Interviewer: What surface does the binder cover on this target, a winged helix-turn-helix domain-containing protein from Bacillota?

Designer: A strand near the target's N-terminus, the face of a neighbouring helix, and hydrophobic residues from further along the chain. Every structure and binding effect here is computed, not measured.

Interviewer: The target sequence is: DFTKNKVYKNDKELDITKTELELIKCFLNHKGMILTRKKLLDIVWGFDYFGEERTVDTHVRRLRKKVGENIIKTHRGLGYSLEQQSE

The starting binder, a nanobody, is: QVQLVESGGGLVQAGGSLRLSCTASGRISSSMNMAWFRQAPGKEREFLATVLQLLGLTYYMDSVKGRFTISRDKGKNTVYLQMDSLKPEDTAVYYCTASRYFLSRGAYWGQGTQVTVSS

In silico complex, binder last:
């Protein structure tokens, strides 16, 4: 499934996992909103996932390394967001 | 409101190339994702490629990568689809979209432009 789609940054192919792609989709669908770790778990891993919330932190870190360190903002004690840029 | 107008479609022989363009009229945020879809006769509409502007990423269906290239004109509300090495199975109506969300959620859609690839 994730192998059927190709993701590029600056004409360079990125090796994006299925989980990372779902994170990208989630952030794009909630631009400008602070998403709690619990909300991210529910949307990306599903309501029946009983793992630890720090799983979100691990995957966000991995995604940042691939797409850019400054694209997803950390809100300490609250969660993460994808902010809209000024036009 | 946003209106999208596609152009550049037409008849081309297999192996040929076409460049589609789509211009948005009205107010469109530079952060909106613009995308291309197509619908072949008797088939469901399918996603082809998108520019995910805020992430600086382009995202393609595997079936068209290497042959199709999406790009967006900085400073204008125009997105392009360069289609090379065209095959008869690429025959379809091609649609441009613009959305605040990932793909077609809440999207504005163009009227479509016909691409016909003859063998």
């Amino acid at each position: 499934d994730f192998t059927k789609n190709k993701v590029y940054k600056n004409d360079k192919e990125l090796d994006i996992t299925k989980t990372e792609l779902e994170l990208i989709k989630c952030f794009l669908n909630h631009k400008g909103m602070i998403l709690t770790r619990k909300k991210l778990l529910d949307i990306v891993w599903g309501f029946d996932y009983f793992g630890e919330e720090r799983t979100v932190d691990t995957h966000v870190r991995r995604l940042r390394k691939k797409v850019g360190e400054n694209i997803i903002k950390t809100h300490r004690g609250l969660g993460y967001s994808l902010e809209q840029q000024s036009e | 409101q946003v209106q999208l107008v596609e152009s550049g479609g037409g008849l081309v022989q297999a192996g040929g190339s076409l460049r589609l363009s789509c211009t948005a009229s009205g107010r469109i945020s530079s952060s909106m994702n613009m995308a291309w879809f197509r619908q072949a006769p008797g088939k469901e509409r399918e996603f082809l490629a998108t520019v995910l502007q805020l992430l600086g990423l382009t995202y393609y269906m595997d079936s068209v990568k290497g042959r199709f290239t999406i790009s967006r004109d900085k400073g204008k509300n125009t997105v392009y689809l360069q289609m090379d090495s065209l095959k008869p199975e690429d025959t379809a109506v091609y649609y441009c979209t613009a959305s605040r969300y990932f793909l077609s959620r809440g999207a504005y859609w163009g009227q479509g432009t016909q691409v016909t690839v003859s063998s």

Numbering runs sequentially along each chain, without an antibody scheme. Each variant is compared with the template, the best design so far. Are the binder edits L52Y and Y101L likely to reinforce the interaction?

Designer: No, they likely undermine it badly. In the template, L52 in CDR2 rests on target L28, and Y101 in CDR3 on target N29. The variant has no reliable pose, so crowding by the larger tyrosine at 52 is only a guess.

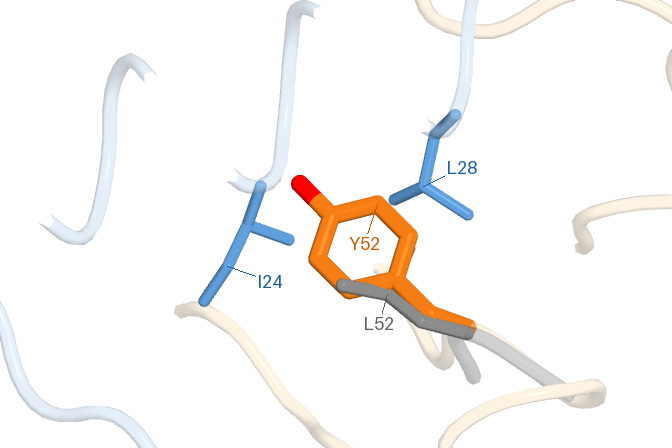
L52Y near target I24 and L28, with the old side chain gray, the new one orange and target residues blue. These views use one predicted model apiece and draw its polar contacts as dashes; a bond that most other predictions lack is treated as absent in the text.

Interviewer: Is the variant with T58L and R100N better, worse or the same?

Designer: Better, by prediction, and it becomes the template. Position 58 still pairs its backbone with target Y8, and the backbone at 100 still hydrogen-bonds to target K31. These unchanged contacts don't explain the gain.

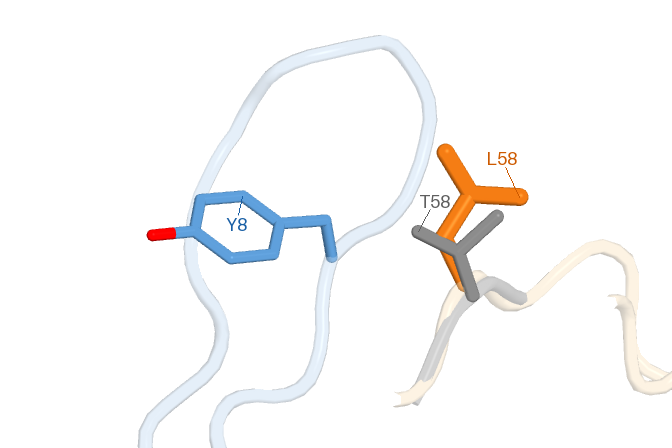
T58L beside target Y8.

Interviewer: What do Y59N and F102H do to the strength of the complex?

Designer: They weaken it greatly in the model, leaving no trustworthy pose. The template's Y59 hydrogen-bonds to target N5 and lies against N5, V7 and L21, while F102 covers target K25 and L28. Smaller, more polar replacements probably bury these surfaces less well.

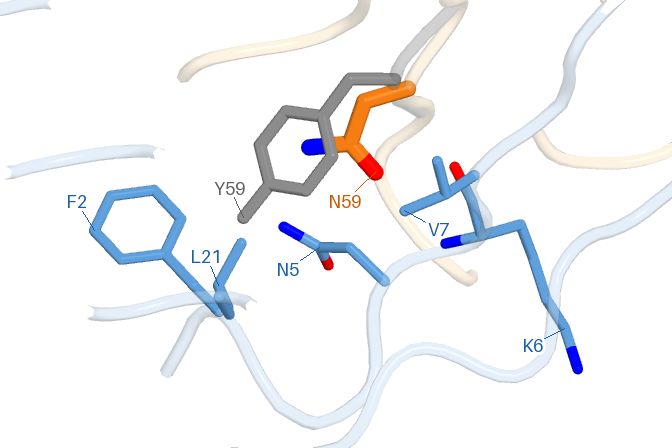
Y59N laid onto the earlier pose, with target F2, N5, K6, V7 and L21.

Interviewer: Is the variant with L55F and R105P worse at binding?

Designer: No, it's predicted to be better, and both edits carry forward. Phenylalanine keeps leucine's backbone hydrogen bond to target K9 and its packing on I24, L28, I71 and L82, then adds V67 and I72. The ring plausibly fills this hydrophobic pocket more fully. R105 only grazed target N29 and proline makes no lasting contact, though it may still contribute.

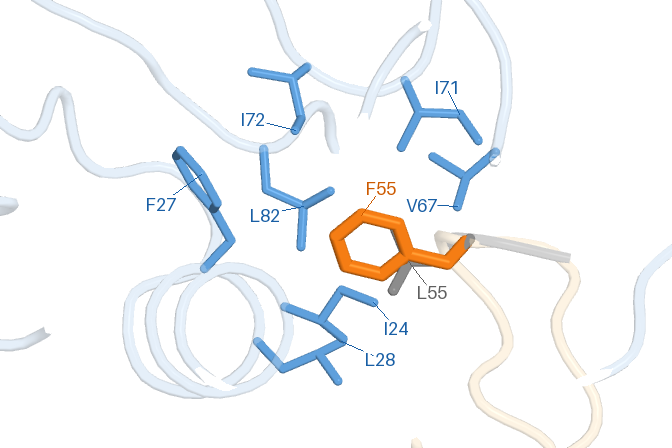
L55F among target I24, F27, L28, V67, I71, I72 and L82.

Interviewer: Is the effect of I28F and S31T on affinity positive, negative or null?

Designer: Strongly negative, as computed. In CDR1, threonine loses serine's backbone hydrogen bond to target K31 and only brushes K31 and Q85. Binder position 28 has no persistent contact either way, so the cause is unclear.

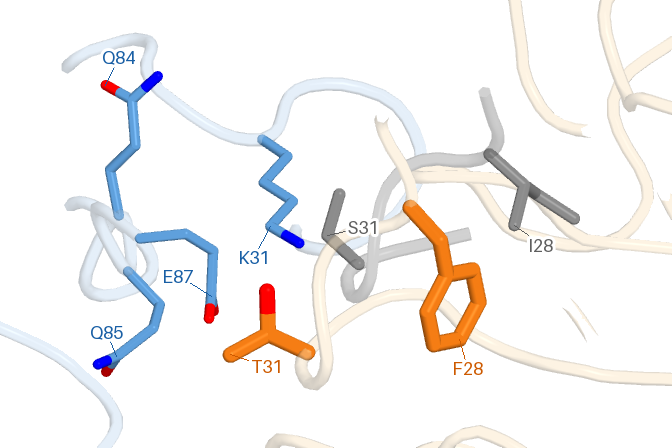
S31T and I28F, with target K31, Q84, Q85 and E87.

Interviewer: Could S31T with S99D cost the binder some grip?

Designer: No, the predicted grip tightens, making this the template. The bond to target K31 goes again, as does one from binder S30 to target E87, and position 99 makes no sustained contact before or after. The contacts don't explain the gain, but the shared S31T suggests that I28F hurt earlier, that S99D helps here, or both.

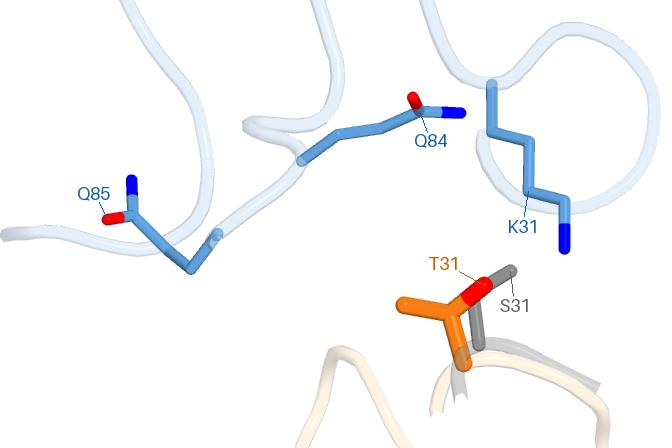
S31T near target K31, Q84 and Q85.

Interviewer: Are T31A and F55S likely to reinforce the interaction?

Designer: No, they likely undermine it severely, and no dependable pose emerges. T31 hardly touches the target, whereas F55 fills the pocket, now reaching target F27 too. A small, polar serine would presumably leave that space empty.

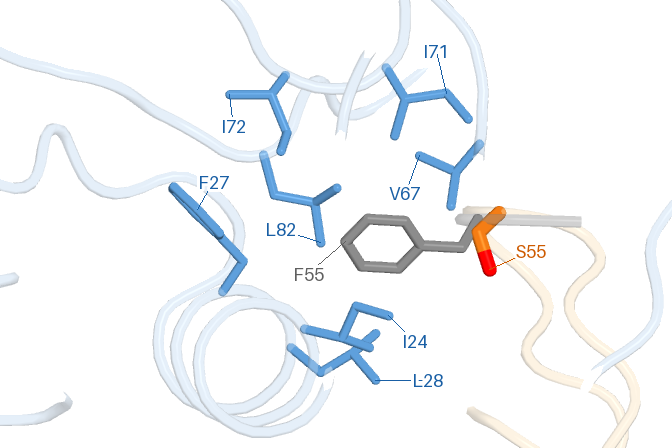
F55S laid onto the earlier pose, with target I24, F27, L28, V67, I71, I72 and L82.

Interviewer: How does the variant with L57I and Y59R compare?

Designer: Much worse, by prediction. Isoleucine keeps target V7 and K9 but loses V67. Arginine still hydrogen-bonds to target N5 and reaches F2, yet gives up V7 and L21. Keeping the polar bond seems insufficient when hydrophobic packing goes.

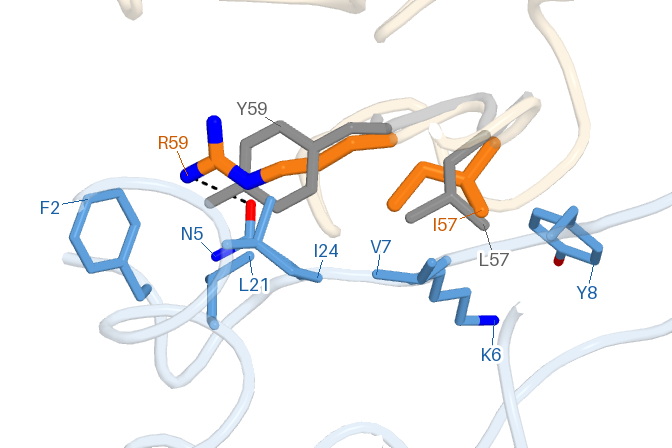
Y59R and L57I, with target N5, V7, L21 and neighbours.

Interviewer: What do L58I and Y59G do to the complex?

Designer: They weaken it sharply in the model. Backbone pairing with target Y8 survives at 58, but glycine has no side chain to bond with target N5 or cover L21. Framework D62 also loses target K4 and N5, and new packing by binder F47 and T31 apparently can't compensate.

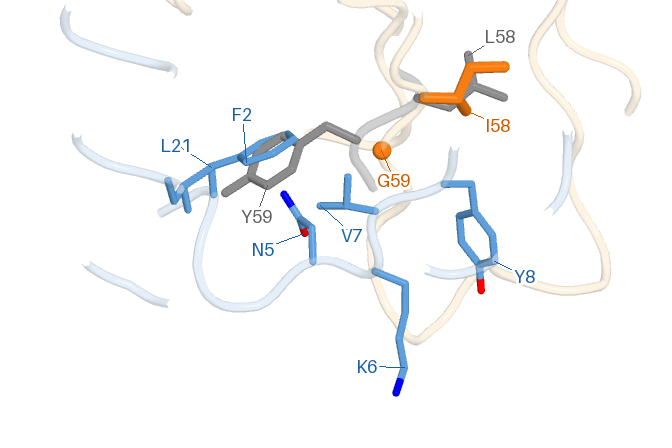
Y59G and L58I, with target N5, V7, Y8, L21 and neighbours.

Interviewer: Is the variant with L54W and L58Y worse at binding?

Designer: Yes, it's predicted to be far worse. Tryptophan keeps leucine's contacts with target K31 and L82, adds E83 and Q85, and hydrogen-bonds to the E83 backbone. Y58 still pairs with target Y8, though binder D62 loses its bond to target N5. The contacts give no clear cause, and more of them need not mean a better fit.

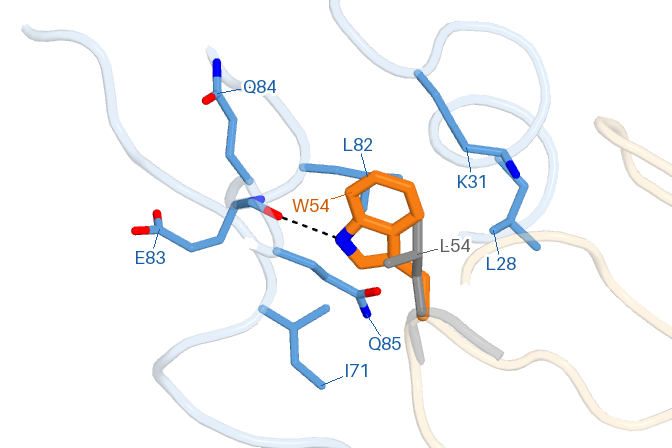
L54W near target K31, L82, E83 and Q85.

Interviewer: What is the effect of L52M and F55I on affinity?

Designer: Strongly negative, as computed. Methionine packs against target L28 as leucine did. Isoleucine keeps target L28, I71 and L82 but loses the rest of the pocket and the backbone bond to K9, making it the likelier cause.

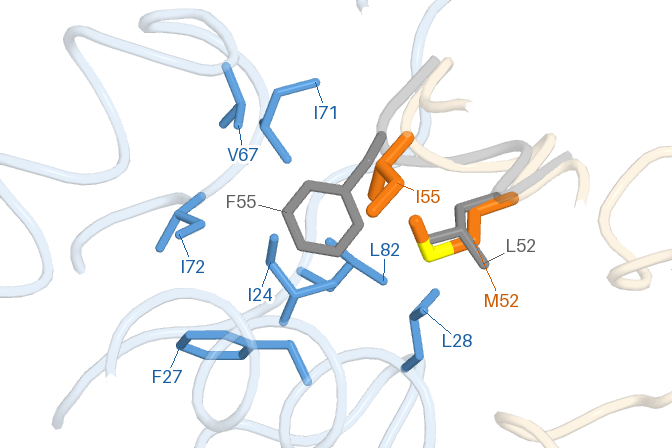
F55I and L52M, with target L28, I71, L82 and neighbours.

Interviewer: Could L52I and L57G cost some grip?

Designer: Yes, the predicted grip loosens greatly, with no credible pose. Glycine removes the side chain lying on target V7, K9 and V67 and may make CDR2 floppier. Isoleucine's different branching could also fit target L28 poorly.

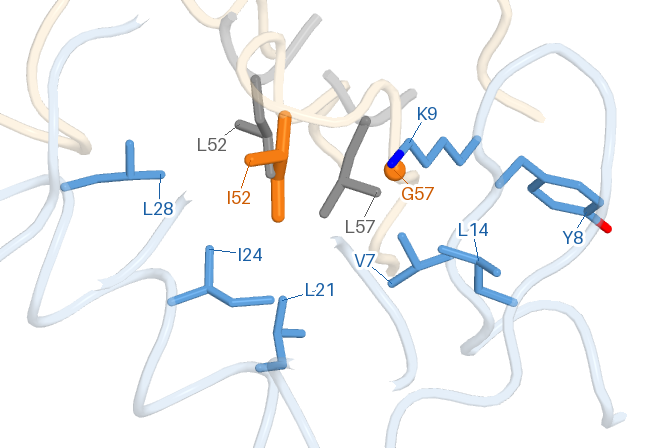
L57G and L52I, with target V7, K9, L28 and neighbours.

Interviewer: Are L54I and F55L likely to reinforce the interaction?

Designer: No, they likely undermine it heavily. I54 retains target K31 and L82, but L55 loses F27, V67, I72 and L82. Returning to leucine fits the idea that the pocket prefers a ring, although the paired edit prevents proof.

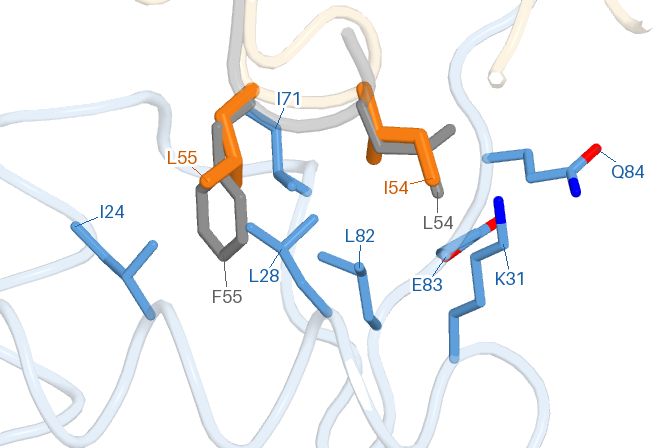
F55L and L54I, with target I24, L28, K31, I71 and L82.

Interviewer: Is the variant with N100I and Y101R better, worse or the same?

Designer: Worse, by prediction. The backbone bond from 100 to target K31 persists, and arginine keeps tyrosine's packing on target N29 while adding a bond to its backbone. The contacts don't explain the drop, though positive charge near target K31 may be unwelcome.

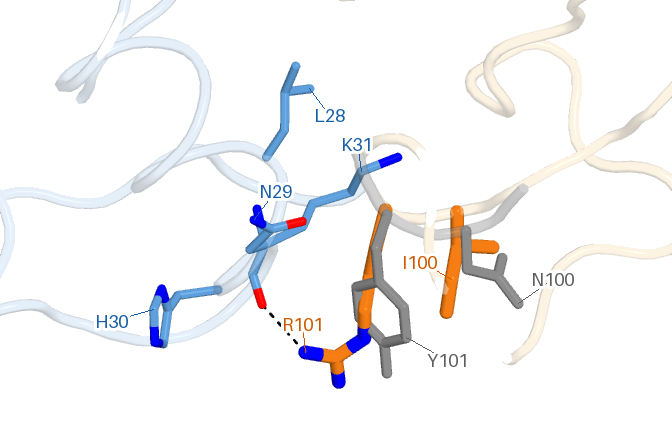
Y101R and N100I beside target L28, N29, H30 and K31.

Interviewer: What do L54V and G56D do to the complex?

Designer: They weaken it in the model. The shorter valine keeps target L82 but loses K31, although binder T31 gains hydrogen bonds there. Aspartate, like glycine, only skims target Y8 and K9, now N10 as well. Lost packing or lost backbone freedom could be responsible.

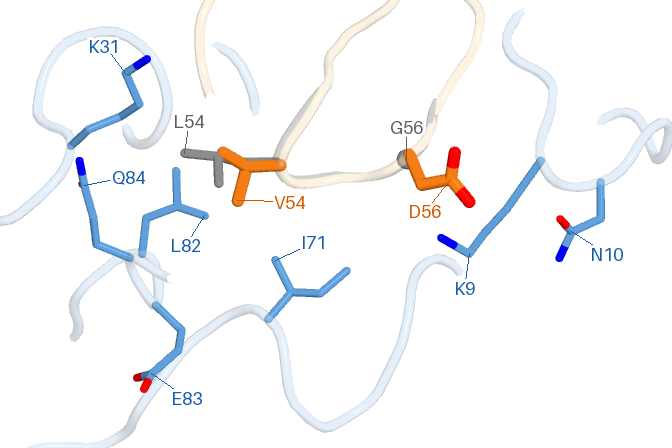
L54V and G56D, with target K9, N10, K31 and L82.

Interviewer: Is the variant with T31W and F102T worse at binding?

Designer: Yes, it's predicted to be much worse. W31 gains a backbone bond to target K31 and packs against K31, L82 and Q84, but binder L54 and N100 lose that lysine. T102 gives up phenylalanine's hold on target K25, L28 and N29. Tryptophan may simply displace its neighbours while CDR3 loses an anchor.

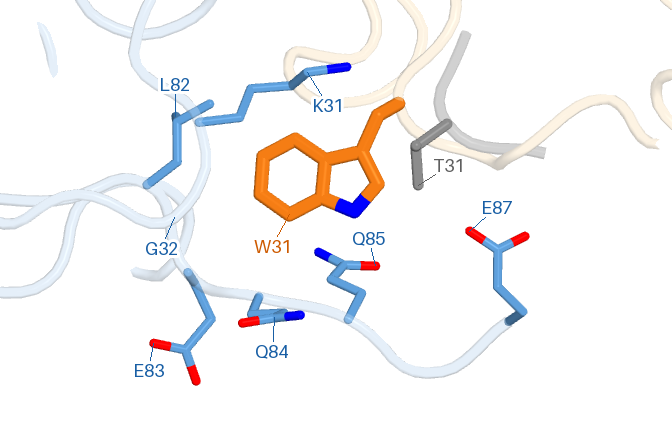
T31W near target K31, L82 and Q84.

Interviewer: What is the effect of N33F and Y101H on affinity?

Designer: Strongly negative, as computed, and the binder sits differently. N33 in CDR1 grazed target L28, whereas F33 packs on L21. H101 leaves target N29 and just brushes K25. The added bulk at 33 may force the shift.

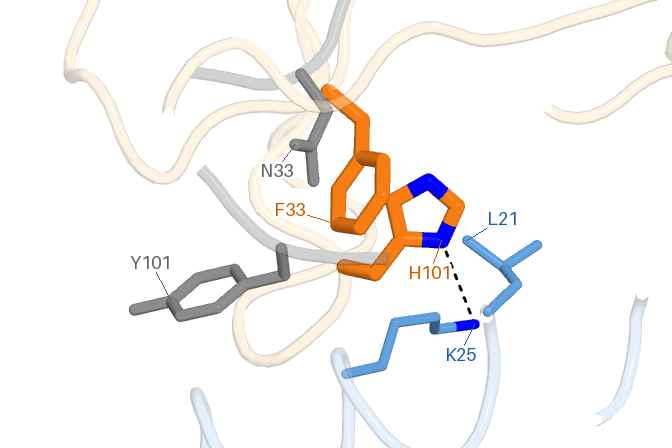
Y101H and N33F near target L21 and K25, with the old binder laid onto the new pose.

Interviewer: Could F55V and Y59Q cost some grip?

Designer: Yes, the predicted grip loosens greatly. Valine keeps the backbone bond to target K9 but reaches only I24 and I71 in the pocket. Glutamine touches target N5 but loses the hydrogen bond, along with V7 and L21. Neither appears to replace its ring.

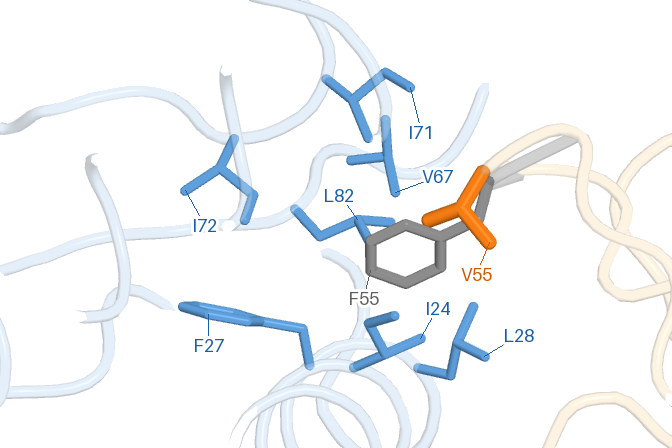
F55V among target I24, F27, L28, V67, I71, I72 and L82.

Interviewer: Which design is best overall?

Designer: The template carrying S31T, L55F, T58L, S99D, R100N and R105P. It is predicted to bind far better than the start, with a confidently modelled interface.

Its sequence is: QVQLVESGGGLVQAGGSLRLSCTASGRISSTMNMAWFRQAPGKEREFLATVLQLFGLLYYMDSVKGRFTISRDKGKNTVYLQMDSLKPEDTAVYYCTADNYFLSPGAYWGQGTQVTVSS

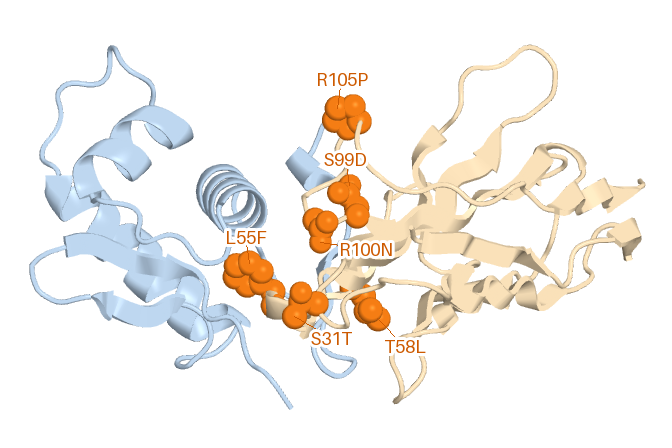
The final complex, with the target pale blue, the binder pale orange and side chains that differ from the start as orange spheres.

Interviewer: So what does this target want from a binder?

Designer: Since edits come in pairs, single positions are judged by inference. The predictions favor a hydrophobic CDR2, with phenylalanine at 55 in the pocket of target I24, F27, L28, V67, I71, I72 and L82, flanked by leucines at 52, 54 and 57. They favor tyrosine at 59, which both bonds to target N5 and covers V7 and L21.

Binder 58 and 60 pair their backbones with the target strand, and D62 forms a salt bridge with target K6. In CDR3, the predictions favor aromatic Y101 and F102 against the target helix, with the backbone at 100 bonded to target K31. They disfavor smaller side chains at 55 and 102, replacing Y59, swapping those leucines even for similar residues, and adding bulky rings to CDR1.